Side-chain replacements in a minibinder against a phasin domain

The target was a phasin domain-containing protein from Pseudomonadota.

Target sequence: MTTIDELETKSKEAITHATELNETLVEGASKATKETGIFYKRIIEGKPTDLYHITNAFKKIMANNIEATQQFFNSFKK

Starting binder sequence: SRRLDRLEREVRRQNRYSRRRLIRDVSRAAAGQGPGGRRFAASAVAEILALNRQQEAELIREIRDALDARS

This is the structural model for those sequences.
């Protein structure tokens, strides 16, 4: 049986997990900003760069975090 | 409920910190880049901020629904 205390503890774990994924996204965005500057200098002069693939990767990571949170809570709603 | 309010405040606090760090760290990364790097930085910040706000709302809703279903 799942108690309110157990749900609160699991909710705090989900918040921590979401925070860690957000920190990974921030670090990735910072790295991608530096790499994109290099790409613009090299690639626009020679090859196209698809910035939308980088942004879509971030969107997928955020969607997976939301889905994982939903699946976690669904295991307690039975 | 007090538990829901505490959890909601913690979610909002963590996401506010993440949003502040995003703006700071990406702006810092863009400072040494040309127009392409600054353009990407602006786009990345806008997109990730929108997703972070959506994640915040969804996480709060899931916590609320779980606690309400328990009671």
């Amino acid at each position: 049986m799942t108690t309110i205390d157990e749900l609160e503890t699991k909710s705090k774990e989900a918040i921590t997990h979401a925070t860690e994924l957000n920190e990974t996204l921030v670090e990735g965005a910072s790295k991608a900003t530096k790499e994109t500057g290099i790409f613009y200098k090299r690639i626009i002069e020679g090859k196209p760069t698809d910035l939308y693939h980088i942004t879509n990767a971030f969107k997928k990571i955020m969607a997976n975090n939301i889905e994982a949170t939903q699946q976690f809570f669904n295991s307690f709603k039975k | 409920s007090r538990r829901l309010d505490r959890l909601e405040r913690e979610v909002r606090r963590q996401n506010r910190y993440s949003r502040r760090r995003l703006i700071r760290d990406v702006s810092r990364a863009a400072a040494g880049q040309g127009p392409g790097g600054r353009r990407f930085a602006a786009s990345a910040v806008a997109e990730i901020l929108a997703l972070n706000r959506q994640q915040e709302a969804e996480l709060i809703r899931e916590i609320r629904d779980a606690l309400d279903a328990r009671s």

All structures and binding outcomes described here were computed, and none was measured.

Trial 1. The replacement L67F was made in the second helix of the starting binder, which had no reliable bound model from which to read the leucine's contacts. Predicted affinity rose sharply, and this variant became the running best. F67 lay against target I4, L7 and E8, suggesting that the broader aromatic side chain helped anchor the binder near the target's N-terminus.

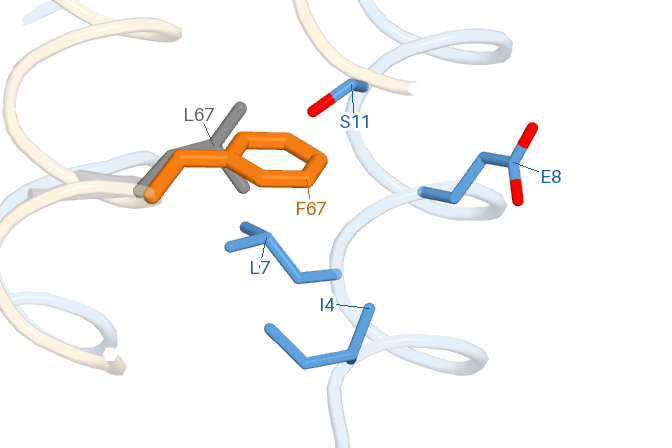
L67F is shown with target I4, L7, E8 and S11, with the old side chain in gray, the new one in orange and the target's residues in blue. Throughout, dashed lines are the polar contacts of just the one model drawn; the description keeps to bonds found in a majority of the models.

Trial 2. E62L replaced a second-helix glutamate that touched target T69, Q70 and F73 and formed a salt bridge with K77. Predicted binding was reduced, so the glutamate stayed. Leucine kept the three packing partners but lost the salt bridge, a likely cause of the decline. Binder Q54, A66 and A69 also lost contacts.

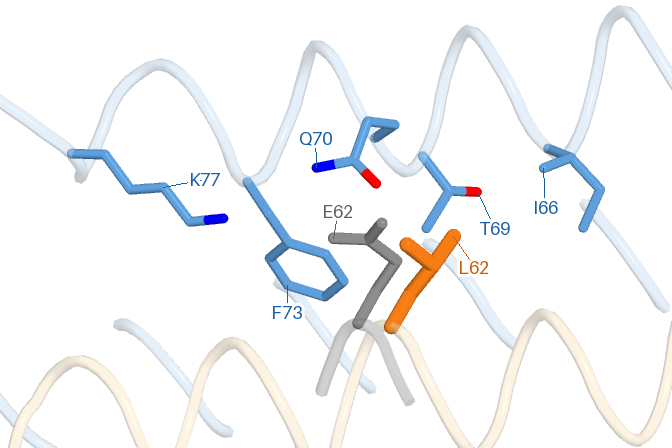
E62L is shown with target T69, Q70, F73 and K77.

Trial 3. A44L enlarged a second-helix alanine that had no consistent contact with the target. Predicted affinity increased, and the replacement joined L67F in the running best. The leucine reached target A29 and F58, probably filling a vacant hydrophobic space. Nearby, binder V26 gained contact with target T33, and binder Q33 formed a hydrogen bond to that threonine's backbone.

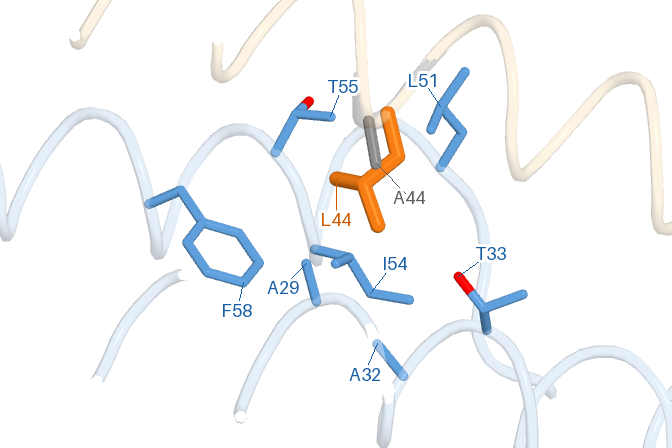
A44L appears among target A29, T33, I54 and F58.

Trial 4. Q55N shortened a second-helix glutamine that hydrogen-bonded to target N22 and N65 and rested on M62. Predicted affinity fell, and the running best stood. Asparagine retained M62 and N65 but lost the bond to N22. With one methylene fewer, the amide apparently could not reach both polar partners.

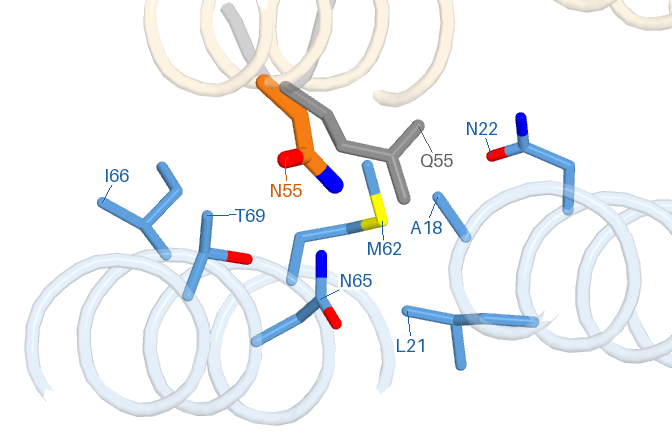
Q55N is shown with target N22, M62 and N65.

Trial 5. L44Y exchanged the leucine lying against target A29 and F58 for tyrosine. Predicted binding was greatly reduced, and leucine was kept. Tyrosine touched the same residues and added target A32 and I54, but binder F40 lost its contacts with target T33 and I54. The larger ring may have crowded its neighbor off the target, costing more than it added.

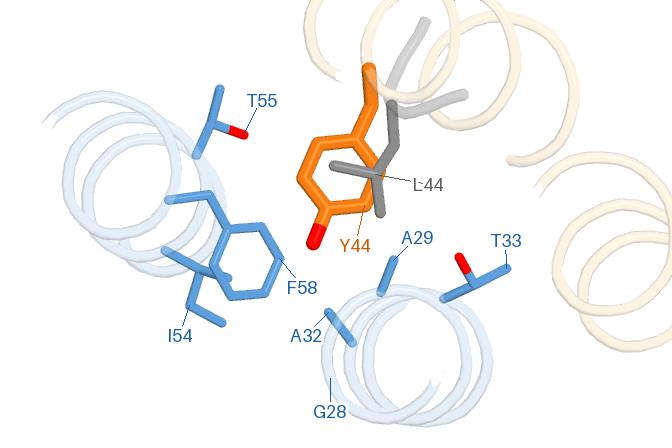
L44Y appears among target A29, A32, I54 and F58.

Trial 6. D65Q removed the charge from a second-helix residue that leaned on target K77. Predicted binding was essentially unchanged, and the replacement was not adopted. Glutamine kept the contact and added a hydrogen bond to the lysine, which perhaps brought little because water competes for such partners.

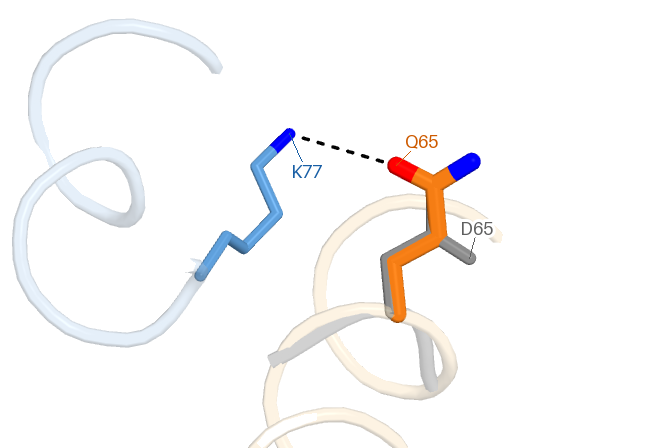
D65Q is shown beside target K77.

Trial 7. A29W placed tryptophan in the binder's first helix, where alanine had touched target S30, T33 and K34. Predicted affinity decreased, so alanine remained. Tryptophan traded target S30 for G37, while binder D25, V26 and Q33 each lost an interaction. Its bulk probably disturbed the close approach of the two chains.

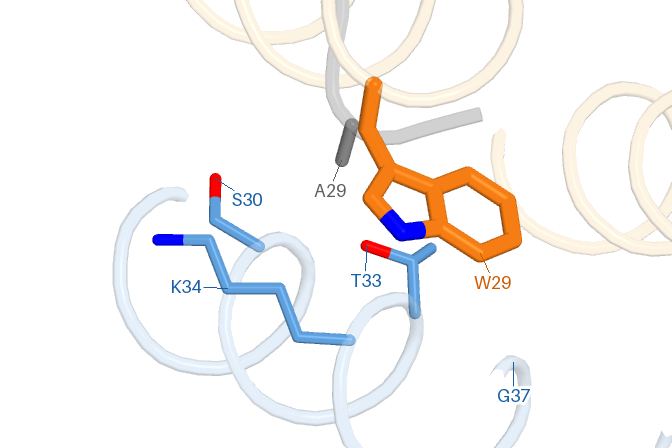
A29W is shown with target S30, T33, K34 and G37.

Trial 8. E62I put isoleucine in place of the glutamate that paired with target K77 and touched T69, Q70 and F73. Predicted affinity fell, and glutamate was retained. Like leucine, isoleucine preserved the packing without the salt bridge, and several contacts shifted elsewhere. The two results together suggested that the negative charge mattered here.

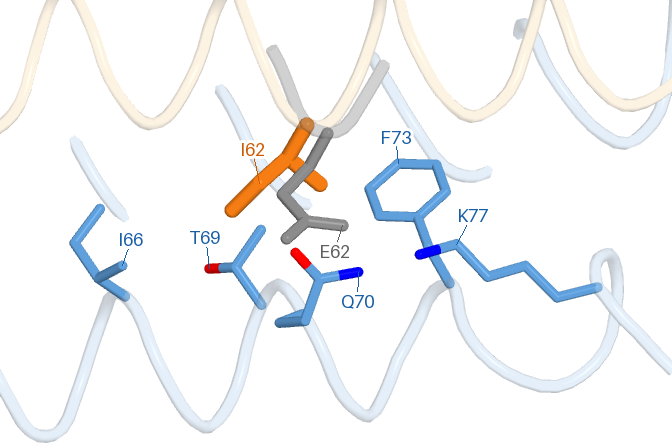
E62I is shown with target T69, Q70, F73 and K77.

Trial 9. A30Q lengthened a first-helix alanine that only grazed target T33. Predicted affinity held about level, leaving the running best as it was. Glutamine made the same marginal contact, so this position seemed to contribute little to recognition.

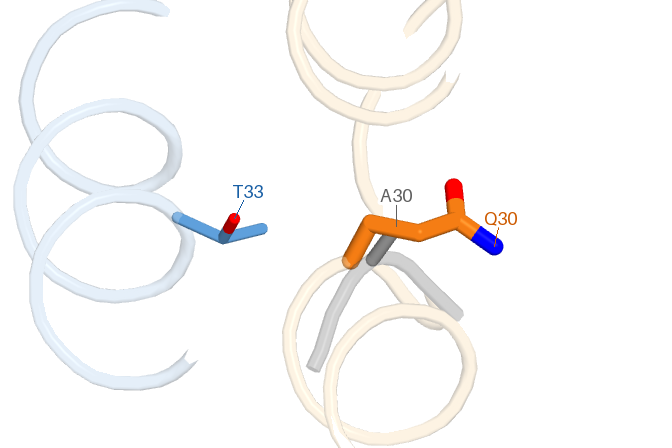
A30Q appears beside target T33.

Trial 10. E58D shortened a second-helix glutamate that touched target I66 and Q70 and hydrogen-bonded to the latter. Predicted binding was reduced, and the replacement was dropped. Aspartate reached only I66, and binder E47 and L51 also lost contacts. Since the charge was conserved, the shorter reach was the likely cause.

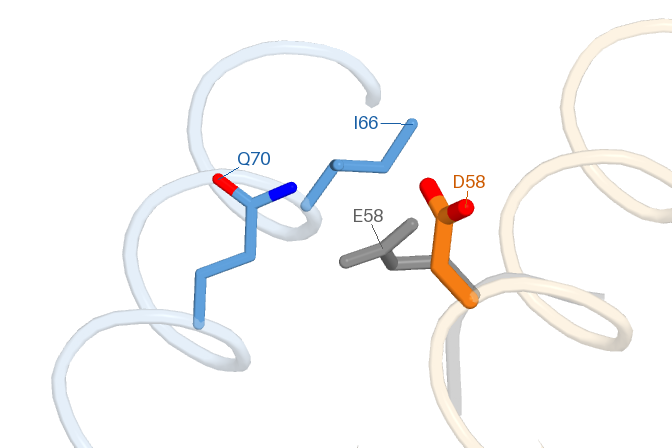
E58D is shown with target I66 and Q70.

Trial 11. A29G removed the binder methyl group that sat against target S30, T33 and K34. There was no appreciable change in predicted affinity, and alanine stayed. Glycine merely brushed T33 and K34. Taken with the tryptophan result, this suggested that avoiding bulk mattered more here than the methyl group's packing.

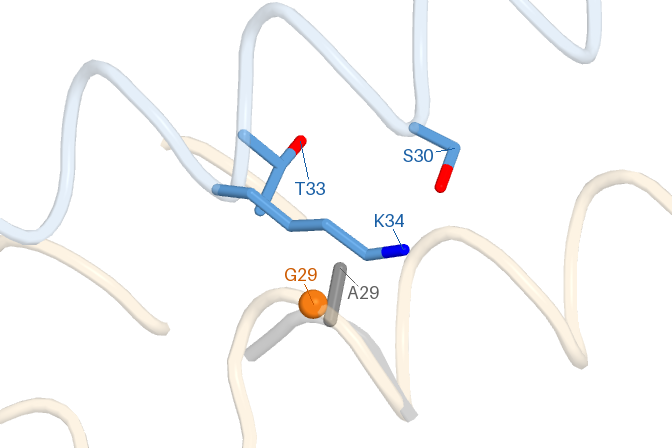
A29G is shown with target S30, T33 and K34.

Trial 12. L22F introduced an aromatic ring at a first-helix leucine that contacted target V26. Predicted affinity decreased, and leucine was retained. Phenylalanine spread across target L25, V26 and A29, so its contacts offered no clear explanation for the decline.

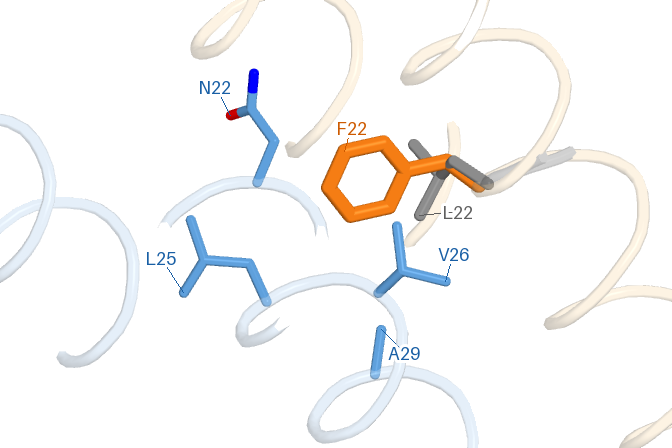
L22F appears with target L25, V26 and A29.

Trial 13. L22Y replaced the same leucine, next to target V26, with tyrosine. Predicted binding was about unchanged, and the running best stood. Tyrosine touched target L25 and V26 and hydrogen-bonded to target N22, amid gains and losses elsewhere. That bond may have offset a cost of fitting a ring here.

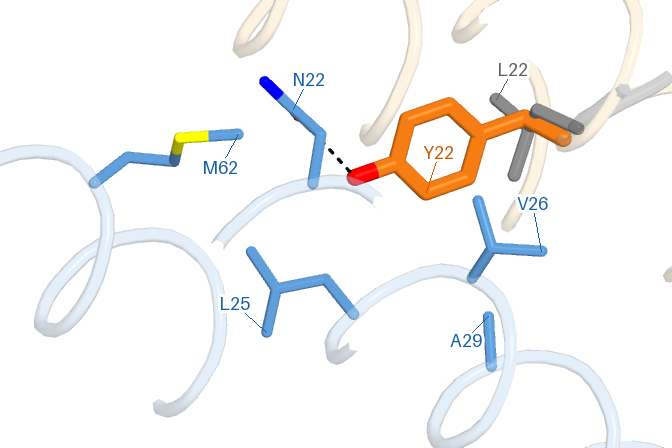
L22Y appears with target N22, L25 and V26.

Trial 14. R3Y replaced a first-helix arginine that lay against target I4 and E8 and formed salt bridges with D5 and E8. Predicted affinity fell steeply, so arginine was kept. The variant could not be placed reliably on the target, leaving its contacts unknown. Losing the positive charge opposite two acidic residues was a plausible cause.

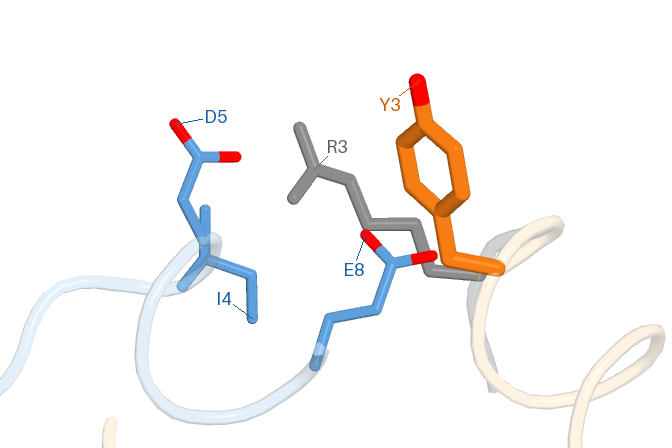
The R3Y variant is laid onto the earlier design's pose beside target I4, D5 and E8.

Trial 15. L7W enlarged a first-helix leucine that rested against target E8 and S11. A large decrease in predicted affinity followed, and the replacement was rejected. No dependable bound arrangement emerged. The indole may have been too large for the site, though there were no reliable contacts to confirm this.

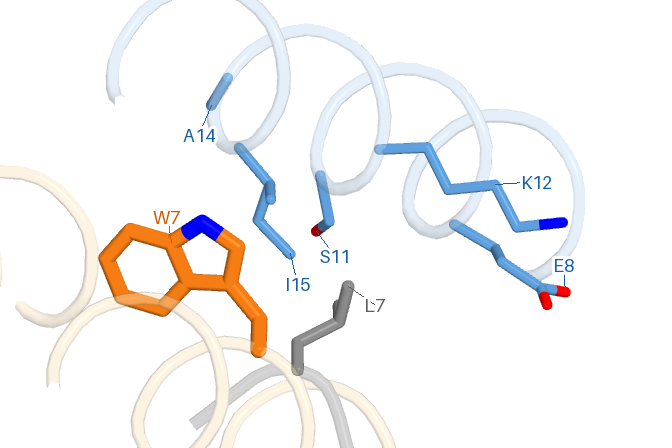
L7W is shown with target E8, S11, K12 and I15.

Trial 16. N52F replaced a second-helix asparagine that made only glancing contact with target N22 and M62. Predicted binding was improved, and the variant became the running best. Phenylalanine settled against target N22, L25, V26 and M62. Covering this largely nonpolar patch apparently outweighed the loss of a hydrogen bond between binder N15 and target N22.

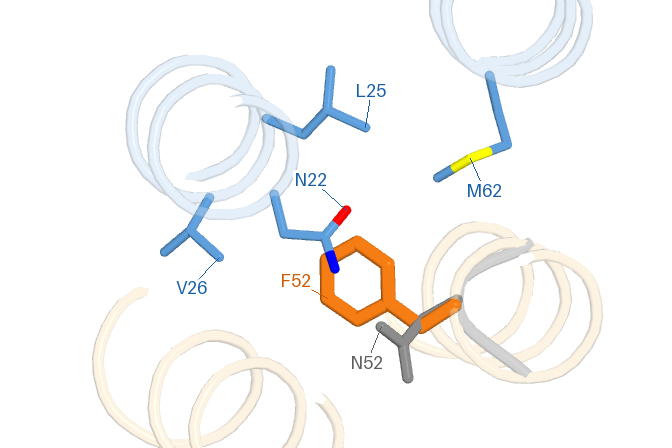
N52F appears among target N22, L25, V26 and M62.

Trial 17. I48V trimmed one carbon from a second-helix isoleucine in contact with target F58. Predicted affinity fell sharply, and isoleucine remained. Valine no longer reached F58 and only skimmed target L25, while binder L7, F40 and S43 each lost a contact. The isoleucine's fit may therefore have helped seat the binder as a whole.

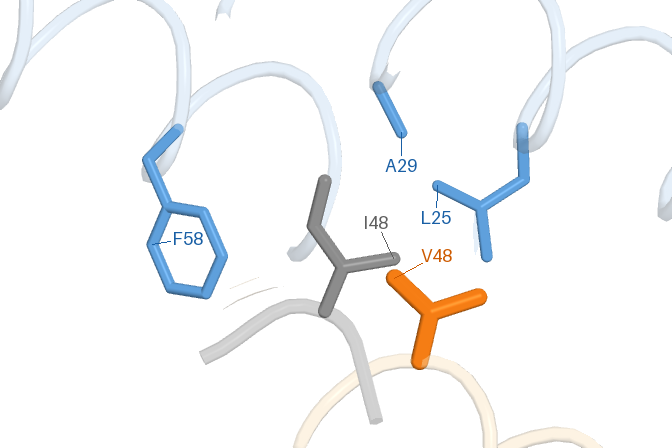
I48V is shown with target L25, A29 and F58.

The best design overall carried L67F, A44L and N52F. Its interface was modelled with confidence, and its predicted affinity was far above that of the starting binder.

Final binder sequence: SRRLDRLEREVRRQNRYSRRRLIRDVSRAAAGQGPGGRRFAASLVAEILALFRQQEAELIREIRDAFDARS

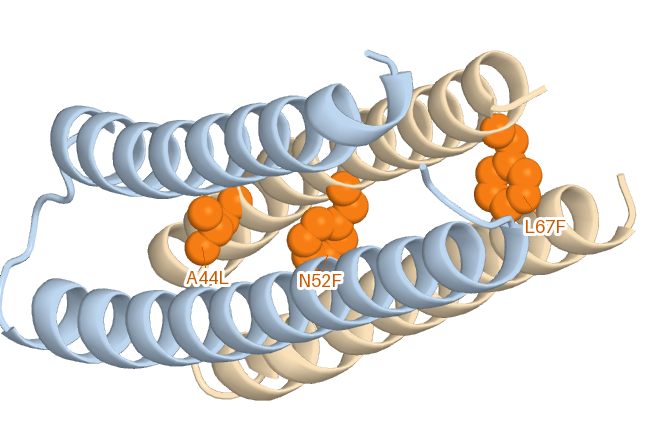
The whole final complex is shown with the target in pale blue, the binder in pale orange and the side chains that differ from the start as orange spheres.

Against this target, the predictions favored hydrophobic side chains of well-matched size along the binder's second helix: phenylalanine at 67 against target I4 and L7, leucine at 44 and isoleucine at 48 against target F58, and phenylalanine at 52 over target L25, V26 and M62. They also favored complementary charges, with binder R3 facing target D5 and E8 and binder E62 facing target K77. At binder positions 55 and 58, glutamine and glutamate were preferred to their shorter counterparts.

The changes to avoid, by the same predictions, were removing either of those two charges, shortening binder residues 48, 55 or 58, and introducing tryptophan at 7 or 29, tyrosine at 44 or phenylalanine at 22. Glycine at 29, glutamine at 30 or 65 and tyrosine at 22 were tolerated without benefit. Added bulk raised predicted affinity only at some sites, apparently those with nonpolar target surface to cover and room to do so without displacing neighboring side chains.